At the centre of this binding site stood a phenylalanine, carried on a helix of the target and touched by three helices of the starting binder. Other hydrophobic side chains surrounded it, bordered by lysines and arginines. The target was a histidine phosphatase family protein from unclassified Desulfobacteraceae, possibly a single domain of it, and the binder was a 94-residue minibinder.

Target sequence: MNTDVRVQEEMEIVIYRHAEPMVSGNEIISGHDFPSWVLRYNDSGIIKIEPRMKKEKIVLTSNLKRSMETGKLIGEKIIPNSIFCEAEVPLVQFPAIKMRAKFWMALSRFLWLFGLKKKCESFKDAKQRVIQIIENIESHLLENQRVVIVGHGFINRLIKKKLIHRGWSLSQVEDGNKFLGKMTFRTEQPLTSF

Starting binder: SSISFKSLFPILLILFLIFFFALDRAETADDNDDDDDDDDDAAAAAEAALAAFFVFSFLAREQKEQLKKENDEDNDDEDKLDFAEDLFEELAHN

The two are predicted to dock like this:
């Protein structure tokens, strides 16, 4: 006689944006120096943050230093995977006008959205990579009812849009798109497609 | 619709650049300088940034509505407009 009665339980996906990097988007740079600034930013760790009790047992991260260091603040163990990395922007050498680096970054992201890809993945490729991200998350949900991820500003927005399209409910948002911002997605339905 | 998505790009880029410049001027004018006029210049720059964002958002909304009527299977263009608006909002919030 089979007595295995499954209780339908709520599954959670928790997605953080990494903590603030030591290389700041508020740094004033010449547009000519934008490519080198991006390389410094991508090699940057996070600013020093006071340790606190780690709430999570396992945290999925990208392979970028800022993601891994943030994951170590939140969880006892991290599992890095390059599929969670930020969508790269084209390394455009802009005119020699001094503006905050984040303005050059936003301009590069804008050009990228409209087709400029200069040896980086396209917007369409990033959307395809999000499918792989979600499959990875779902494989972890087979063993656990909660998955925690430290991702990046733009790729997290693509993940959010795709999760909502797949029927996940965005149940909590803390600090929006700021550093260490957190989104919690919930569903009560069992995993349906593998 | 008379305007294709690709024809809209130069207008959107110009509005994005106007927003960029005006916002940077508004933020730097507060901290700078010797004159009593700095507060008025910052306010005018902030108003220009808001106007550029408003026009951008209006055009993006109209184009998104047209893309939905055309039953576009790809939806990439609608998504691009959504994410472009997100860039404005990130810059406005610092």
């Amino acid at each position: 006689m089979n007595t295995d009665v499954r209780v339908q339980e709520e599954m959670e996906i928790v997605i953080y944006r990494h903590a603030e990097p030591m290389v700041s988007g508020n740094e004033i740079i010449s547009g000519h120096d934008f490519p080198s600034w991006v390389l410094r930013y991508n090699d940057s760790g996070i600013i020093k943050i006071e340790p606190r009790m780690k709430k999570e047992k396992i945290v999925l991260t990208s392979n970028l230093k800022r993601s891994m260091e943030t994951g170590k603040l939140i969880g006892e163990k991290i599992i890095p995977n390059s599929i969670f990395c930020e969508a790269e922007v084209p390394l455009v050498q802009f005119p020699a006008i001094k503006m905050r680096a984040k303005f050059w970054m936003a301009l590069s992201r804008f050009l990228w959205l409209f087709g400029l890809k200069k040896k980086c993945e396209s917007f369409k490729d990033a959307k395809q990579r999000v499918i792989q991200i979600i499959e990875n998350i779902e494989s972890h949900l087979l063993e656990n009812q909660r998955v925690v991820i430290v991702g990046h500003g733009f790729i997290n927005r693509l993940i959010k849009k795709k999760l909502i399209h797949r029927g996940w409910s965005l149940s909590q948002v803390e600090d929006g798109n700021k550093f260490l911002g957190k989104m919690t997605f919930r569903t009560e339905q069992p995993l349906t497609s593998f | 619709s008379s305007i294709s998505f690709k024809s809209l790009f130069p207008i959107l880029l110009i509005l994005f650049l106007i927003f960029f410049f005006a916002l940077d001027r508004a933020e730097t004018a507060d901290d700078n300088d010797d004159d009593d006029d700095d507060d008025d210049d910052a306010a005018a720059a902030a108003e220009a940034a808001l106007a550029a964002f408003f026009v951008f958002s209006f055009l993006a909304r109209e184009q998104k509505e047209q893309l939905k009527k055309e039953n576009d299977e790809d939806n990439d263009d609608e998504d691009k407009l959504d994410f472009a608006e997100d860039l404005f909002e990130e810059l406005a919030h610092n």

All structures and effects on binding described here were computed, and none was measured at the bench. Each candidate was made by swapping residues in the running best, initially the starting binder. Residues numbered above 94, including the central Phe110, belong to the target; the rest are the binder's unless stated.

## Candidate 1

Isoleucine went in place of Leu13, which touched the target's Phe110, and tyrosine in place of Phe83, which nestled among Leu113, Phe123, Phe154, Arg157 and Leu158. The predicted interaction lost strength against the running best. No reliable bound structure emerged. Burying a hydroxyl may have been costly, but either swap could have been responsible.

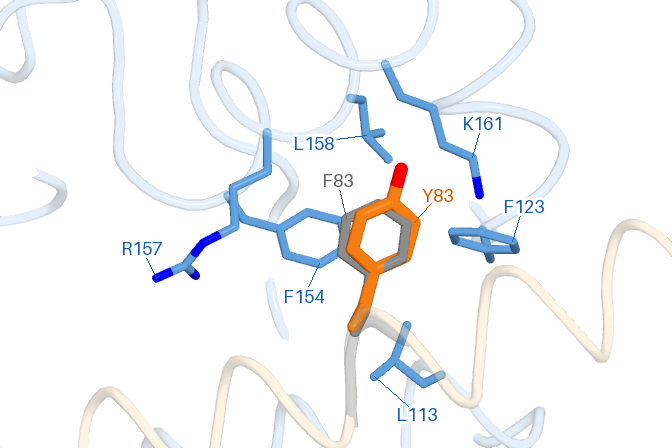
Tyrosine in place of Phe83 near the target's Leu113, Phe123 and Phe154, with the old side chain gray, the new one orange and target residues blue. These views use one predicted model apiece and draw its polar contacts as dashes; the text goes by what most predictions agree on, which may be fewer bonds.

## Candidate 2

Tyrosine was put in place of Phe20, a first-helix residue resting on the target's Phe103, Ala106 and Leu107. There was reason to expect weaker binding. The binder's placement became uncertain, perhaps because this greasy patch offered the added hydroxyl neither room nor a partner.

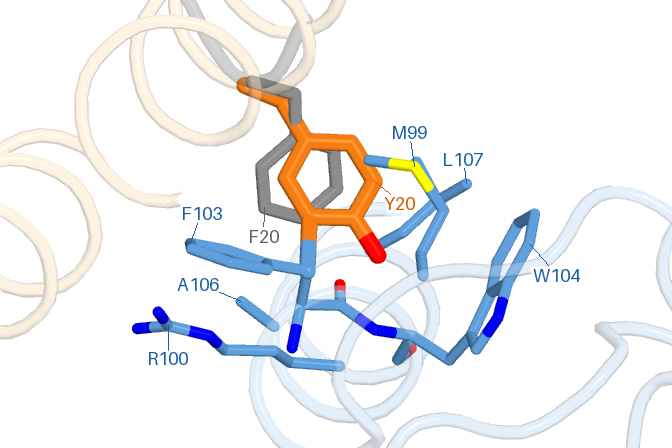
Tyrosine in place of Phe20, beside the target's Phe103, Ala106 and Leu107.

## Candidate 3

Proline went in place of Leu17, which met the target's Leu107. By the model's reckoning, this was a far weaker binder than the running best, with no dependable docking position. Proline lacks a backbone amide hydrogen and probably disrupted the first helix, besides giving up leucine's packing.

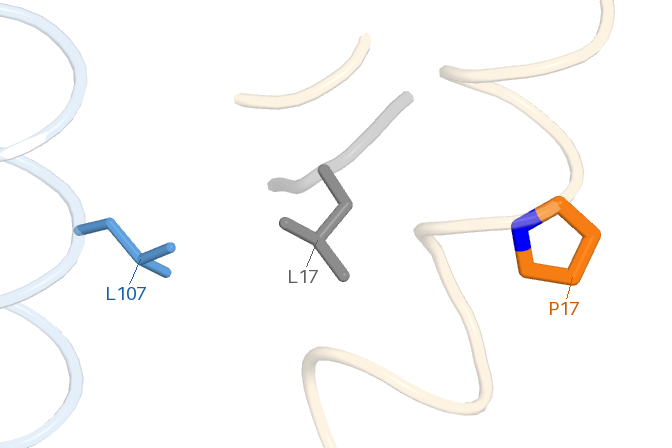
Proline in place of Leu17, overlaid on the earlier design's pose beside the target's Leu107.

## Candidate 4

Phenylalanine was placed at Leu87, where the third helix leaned on the target's Arg109 and Phe110. The computed interaction lost a great deal of strength, and the complex could not be modelled with confidence. A rigid ring was probably too bulky for the space leucine filled.

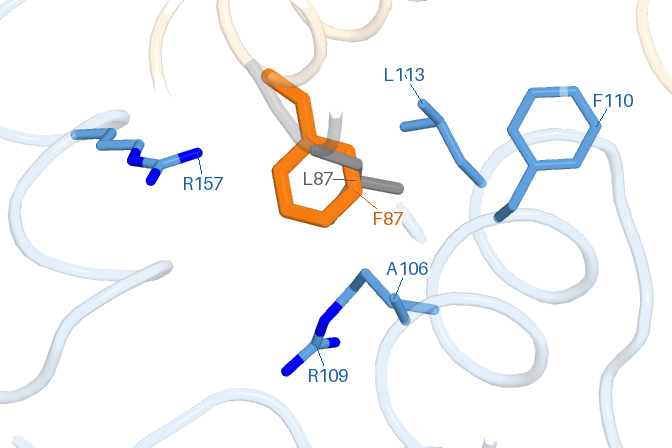
Phenylalanine in place of Leu87, near the target's Arg109 and Phe110.

## Candidate 5

Tyrosine went in place of Phe9, which touched the target's Phe110 and Phe114, and glutamate in place of Asp82, which formed a salt bridge with Lys161. The pair was expected to weaken binding. Both new residues kept those partners. Lys80 and Ala84 gained Phe114, while Leu23 lost Phe103, leaving no clear explanation.

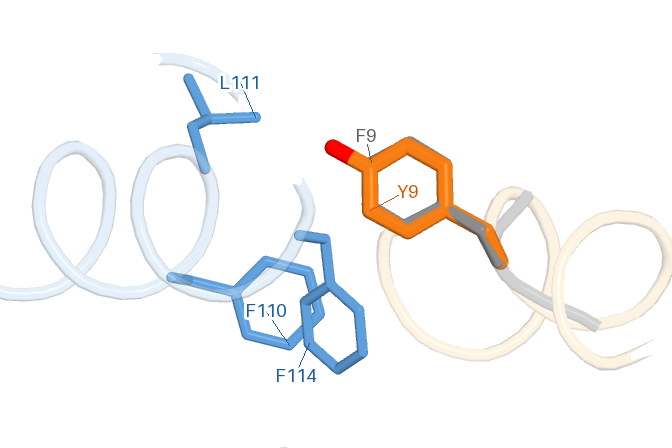
Tyrosine in place of Phe9, near the target's Phe110, Leu111 and Phe114.

## Candidate 6

This candidate had methionine in place of Leu17, the neighbour of the target's Leu107, and glutamine in place of Asp74, a loop residue without a lasting target contact. The model rated it a much weaker binder and found no trustworthy arrangement. Methionine's flexibility or the loss of a negative charge near this basic site might have mattered.

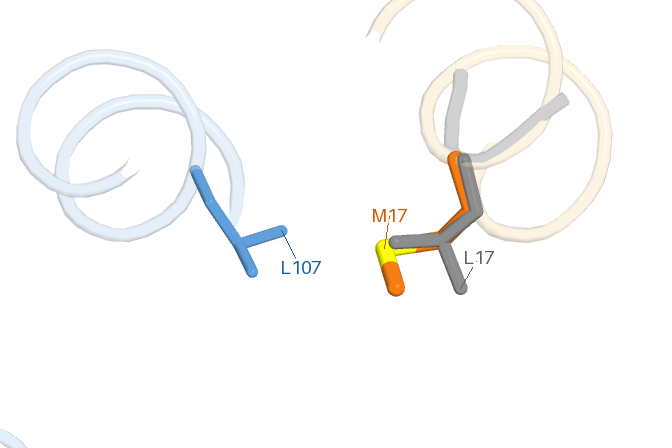
Methionine in place of Leu17, beside the target's Leu107.

## Candidate 7

Aspartate went in place of Phe83, in the pocket around the target's Phe123 and Phe154, and tryptophan in place of Leu91, which touched Lys102, Phe103 and Ala106. The predicted interaction weakened sharply, and its geometry was uncertain. A charge in a largely hydrophobic pocket and an oversized ring were both plausible causes.

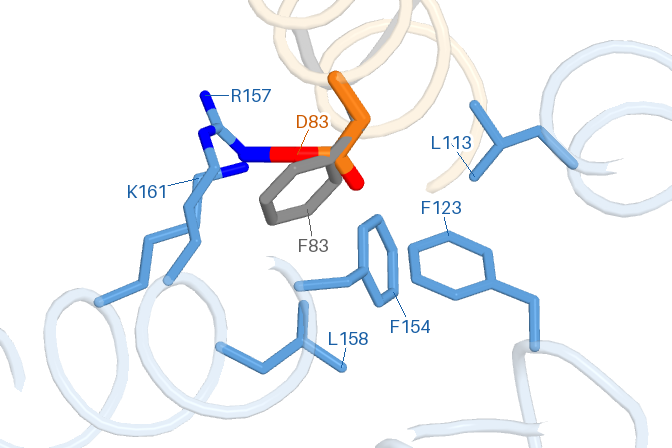
Aspartate in place of Phe83, among the target's Leu113, Phe123, Phe154 and Leu158.

## Candidate 8

Valine was put in place of Phe9, which lay against the target's Phe110 and Phe114. Binding was expected to be neither stronger nor weaker, so the running best stayed. Valine reached only Phe114, but Lys80 and Ala84 now touched that ring too, and Phe20 reached Met99. An aromatic side chain appeared dispensable here.

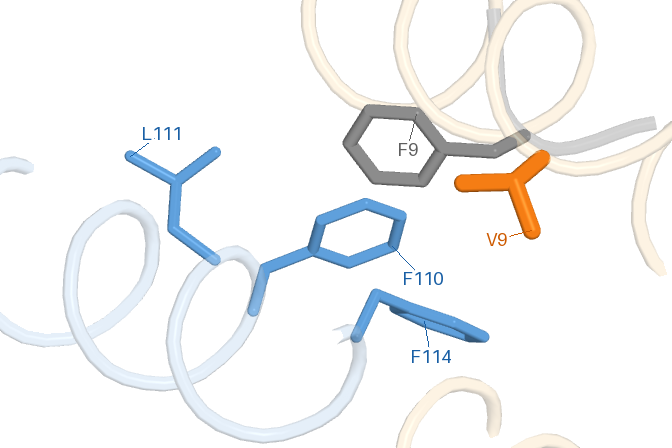
Valine in place of Phe9, near the target's Phe110 and Phe114.

## Candidate 9

Serine went in place of Leu13, a partner of the target's Phe110. By the model's reckoning, the variant bound more weakly, and its position was unresolved. Small, polar serine presumably could not cover the ring as leucine had.

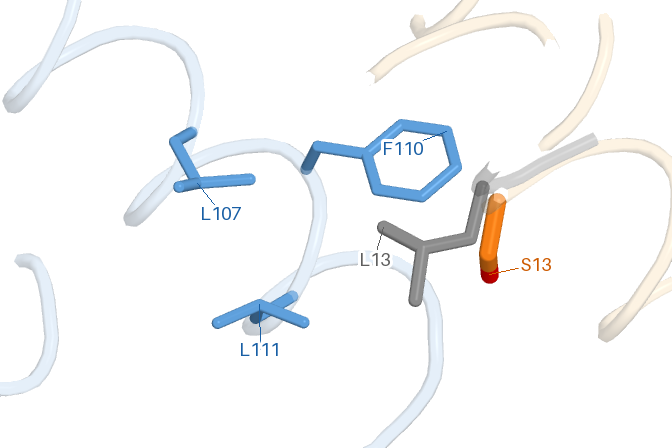
Serine in place of Leu13, near the target's Leu107, Phe110 and Leu111.

## Candidate 10

Alanines went in place of Leu50 and Val55, second-helix residues with no persistent target contact. The modelled interaction gained strength, and this candidate became the running best. Neither alanine engaged the target, although Phe20 picked up Met99. Alanine favors helices, so the benefit may have come indirectly through the binder's fold.

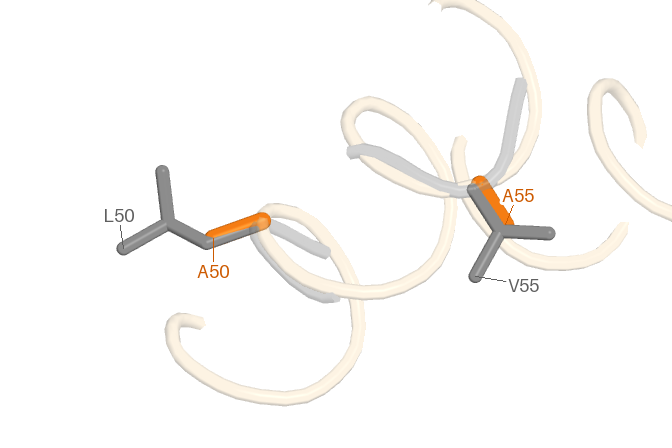
Alanines in place of Leu50 and Val55, with no target residue close enough to be drawn.

## Candidate 11

Methionine went in place of Leu23, which touched the target's Phe103, and tyrosine in place of Leu87, which touched Arg109 and Phe110. There was reason to expect much weaker binding, and no convincing complex formed in the model. The result echoed phenylalanine at position 87 and suggested crowding, though methionine may have contributed.

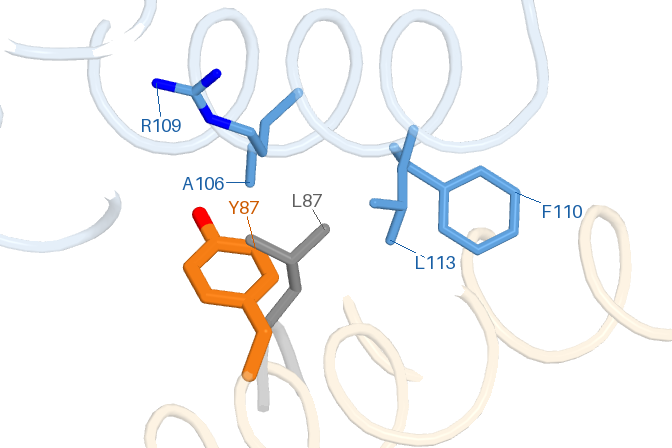
Tyrosine in place of Leu87, near the target's Arg109, Phe110 and Leu113.

## Candidate 12

Leucine was put in place of Phe16, whose ring spanned the target's Ala106, Leu107 and Phe110. The model judged this a weaker binder than the running best. Leucine retained only Phe110, while Phe20 traded Met99 for Ala106. The broad ring had probably covered a stretch that leucine could not.

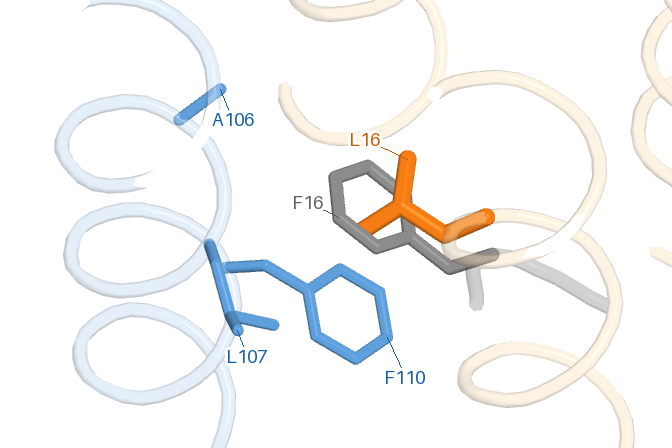
Leucine in place of Phe16, facing the target's Ala106, Leu107 and Phe110.

## Candidate 13

Asparagine went in place of Phe20, which by then touched the target's Met99, Phe103, Trp104 and Leu107. Arginine went in place of Lys80, which lay along Leu113, Phe114 and Phe123. The predicted interaction gained strength, and both swaps were carried forward.

Asn20 touched only Phe103 and hydrogen-bonded to its backbone. Arg80 kept lysine's packing and added a hydrogen bond to the backbone of Leu113. Elsewhere, Asp24 bonded to the backbone of Arg100, and Glu27 gained Phe103 and a salt bridge with Lys102. These polar links may have helped, but neither swap could be credited alone.

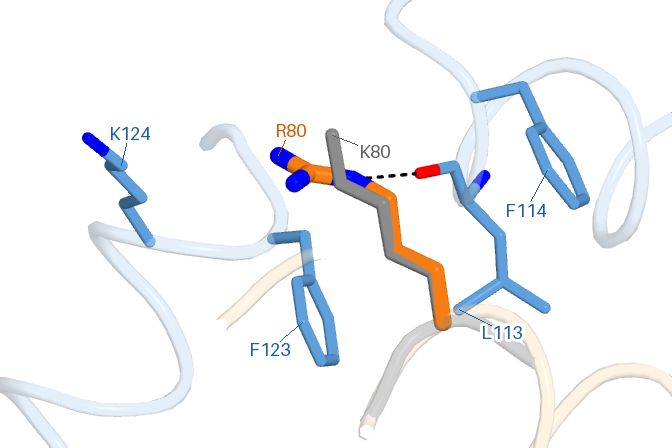
Arginine in place of Lys80, beside the target's Leu113, Phe114 and Phe123.

## Candidate 14

Asparagine went in place of Asp76, which formed salt bridges with the target's Lys124 and Lys127, and leucine in place of Arg80, the hydrogen-bond donor to Leu113. Weaker binding was expected. Asn76 hydrogen-bonded to Lys127 but could not form salt bridges, and Leu80 kept the packing without the backbone bond. Asp24 also lost its salt bridge with Arg100. The missing polar links were the likely cost.

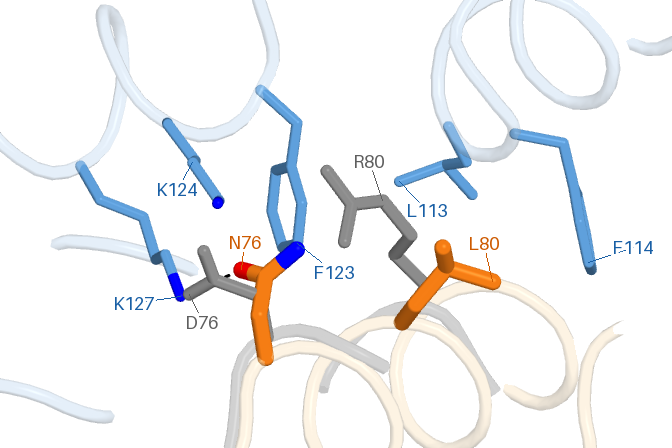
Leucine in place of Arg80 and asparagine in place of Asp76, near the target's Leu113, Phe123, Lys124 and Lys127.

## Candidate 15

Arginine went in place of Leu12, which touched the target's Phe114, and isoleucine in place of Phe83, in the pocket beside Phe123 and Phe154. By the model's reckoning, this was a far weaker binder, with no settled position. Isoleucine may have underfilled the pocket, or arginine may have suited its hydrophobic surroundings poorly.

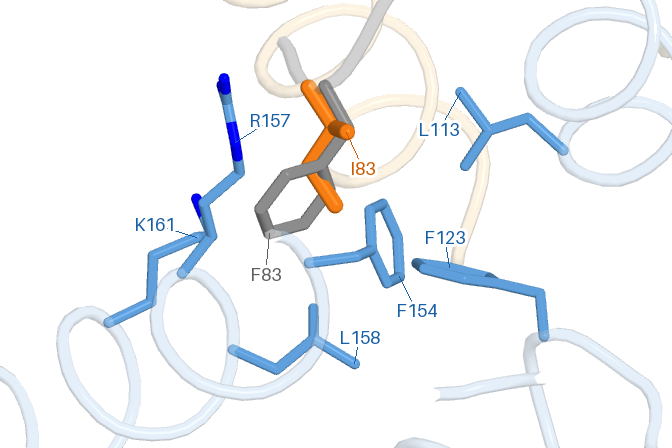
Isoleucine in place of Phe83, among the target's Leu113, Phe123, Phe154 and Leu158.

## Candidate 16

Arginine went in place of Phe5 and alanine in place of Leu12, two first-helix residues that covered the target's Phe114. The computed interaction lost strength. Arg5 made no consistent contact, and Ala12 only grazed Phe110. Phe56 also let go of Phe110, and Arg80 of Phe114. Uncovering these rings probably explained the decline.

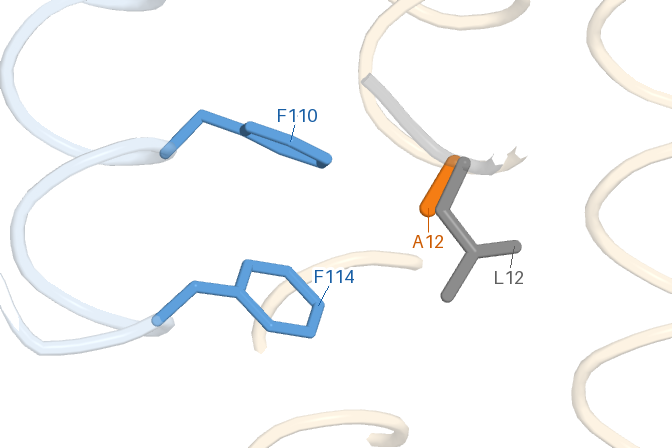
Alanine in place of Leu12, near the target's Phe110 and Phe114.

## Candidate 17

Isoleucine was put in place of Asn20, which touched the target's Phe103 and bonded to its backbone. There was reason to expect stronger binding, and the variant became the running best. Ile20 gave up the hydrogen bond but nestled against Met99, Phe103 and Leu107, while Asp24 and Glu27 added contacts with Arg100. A compact hydrophobic group seemed to fill this patch more fully than asparagine, without tyrosine's bulk or hydroxyl.

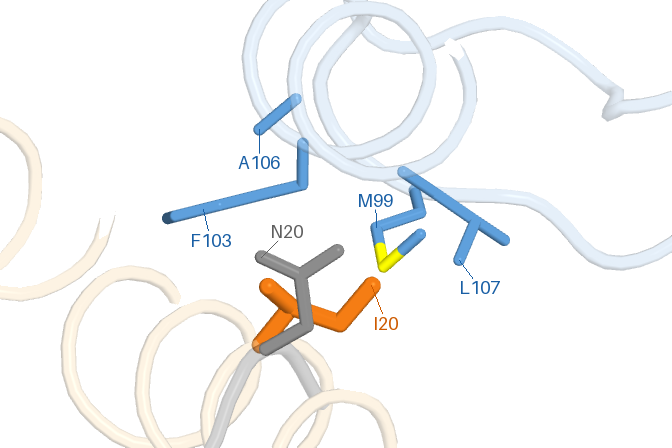
Isoleucine in place of Asn20, among the target's Met99, Phe103 and Leu107.

## Candidate 18

Tyrosine went in place of Phe5, which touched the target's Phe114, and glutamine in place of Ala84, which touched Phe110 and Phe114. The model rated this about as good a binder as the running best, and neither swap was kept. Tyr5 held its contact, Gln84 added Leu113 and a hydrogen bond to the backbone of Phe110, and Phe9 reached Leu111. Arg80 and Leu81 lost Phe114, however, perhaps cancelling those gains.

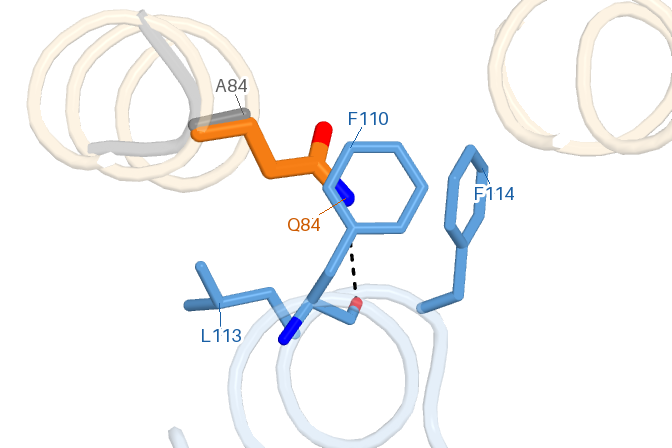
Glutamine in place of Ala84, beside the target's Phe110, Leu113 and Phe114.

## What the predictions favor

The best design overall was candidate 17, with Ile20, Ala50, Ala55 and Arg80. Its interface was modelled with confidence, and it was predicted to bind far more strongly than the starting binder.

Final binder: SSISFKSLFPILLILFLIFIFALDRAETADDNDDDDDDDDDAAAAAEAAAAAFFAFSFLAREQKEQLKKENDEDNDDEDRLDFAEDLFEELAHN

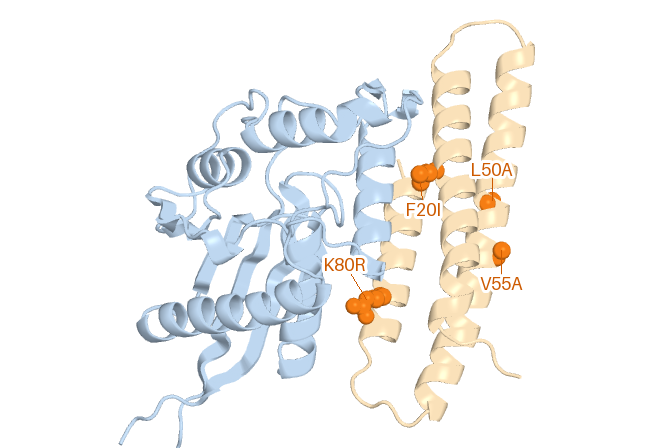
The whole final complex, with the target pale blue, the binder pale orange and the side chains that differ from the start as orange spheres.

The predictions favored a hydrophobic stripe on the binder's first helix: Phe5 and Leu12 over the target's Phe114, Leu13 and a broad Phe16 against Phe110, Leu17 against Leu107, and a compact Ile20 beside Phe103. On the third helix, they favored Leu87 against Phe110 and Phe83 in the pocket by Phe123 and Phe154, although Phe83 was only ever replaced alongside another swap.

Around this core, the favored design set acids against the target's basic rim: Asp24, Glu27 and Asp31 at Arg100, and Asp76, Asp79 and Asp82 at Lys124, Lys127 or Lys161. Arginine at position 80 combined packing with a backbone hydrogen bond.

The predictions argued against proline at position 17, aromatic rings at 87, tyrosine at 20, and smaller side chains at 13 or 16. With less certainty, since the swaps were paired, they also discouraged replacing Phe83, stripping the cover from the target's Phe114, or removing the charges at binder positions 76 and 80.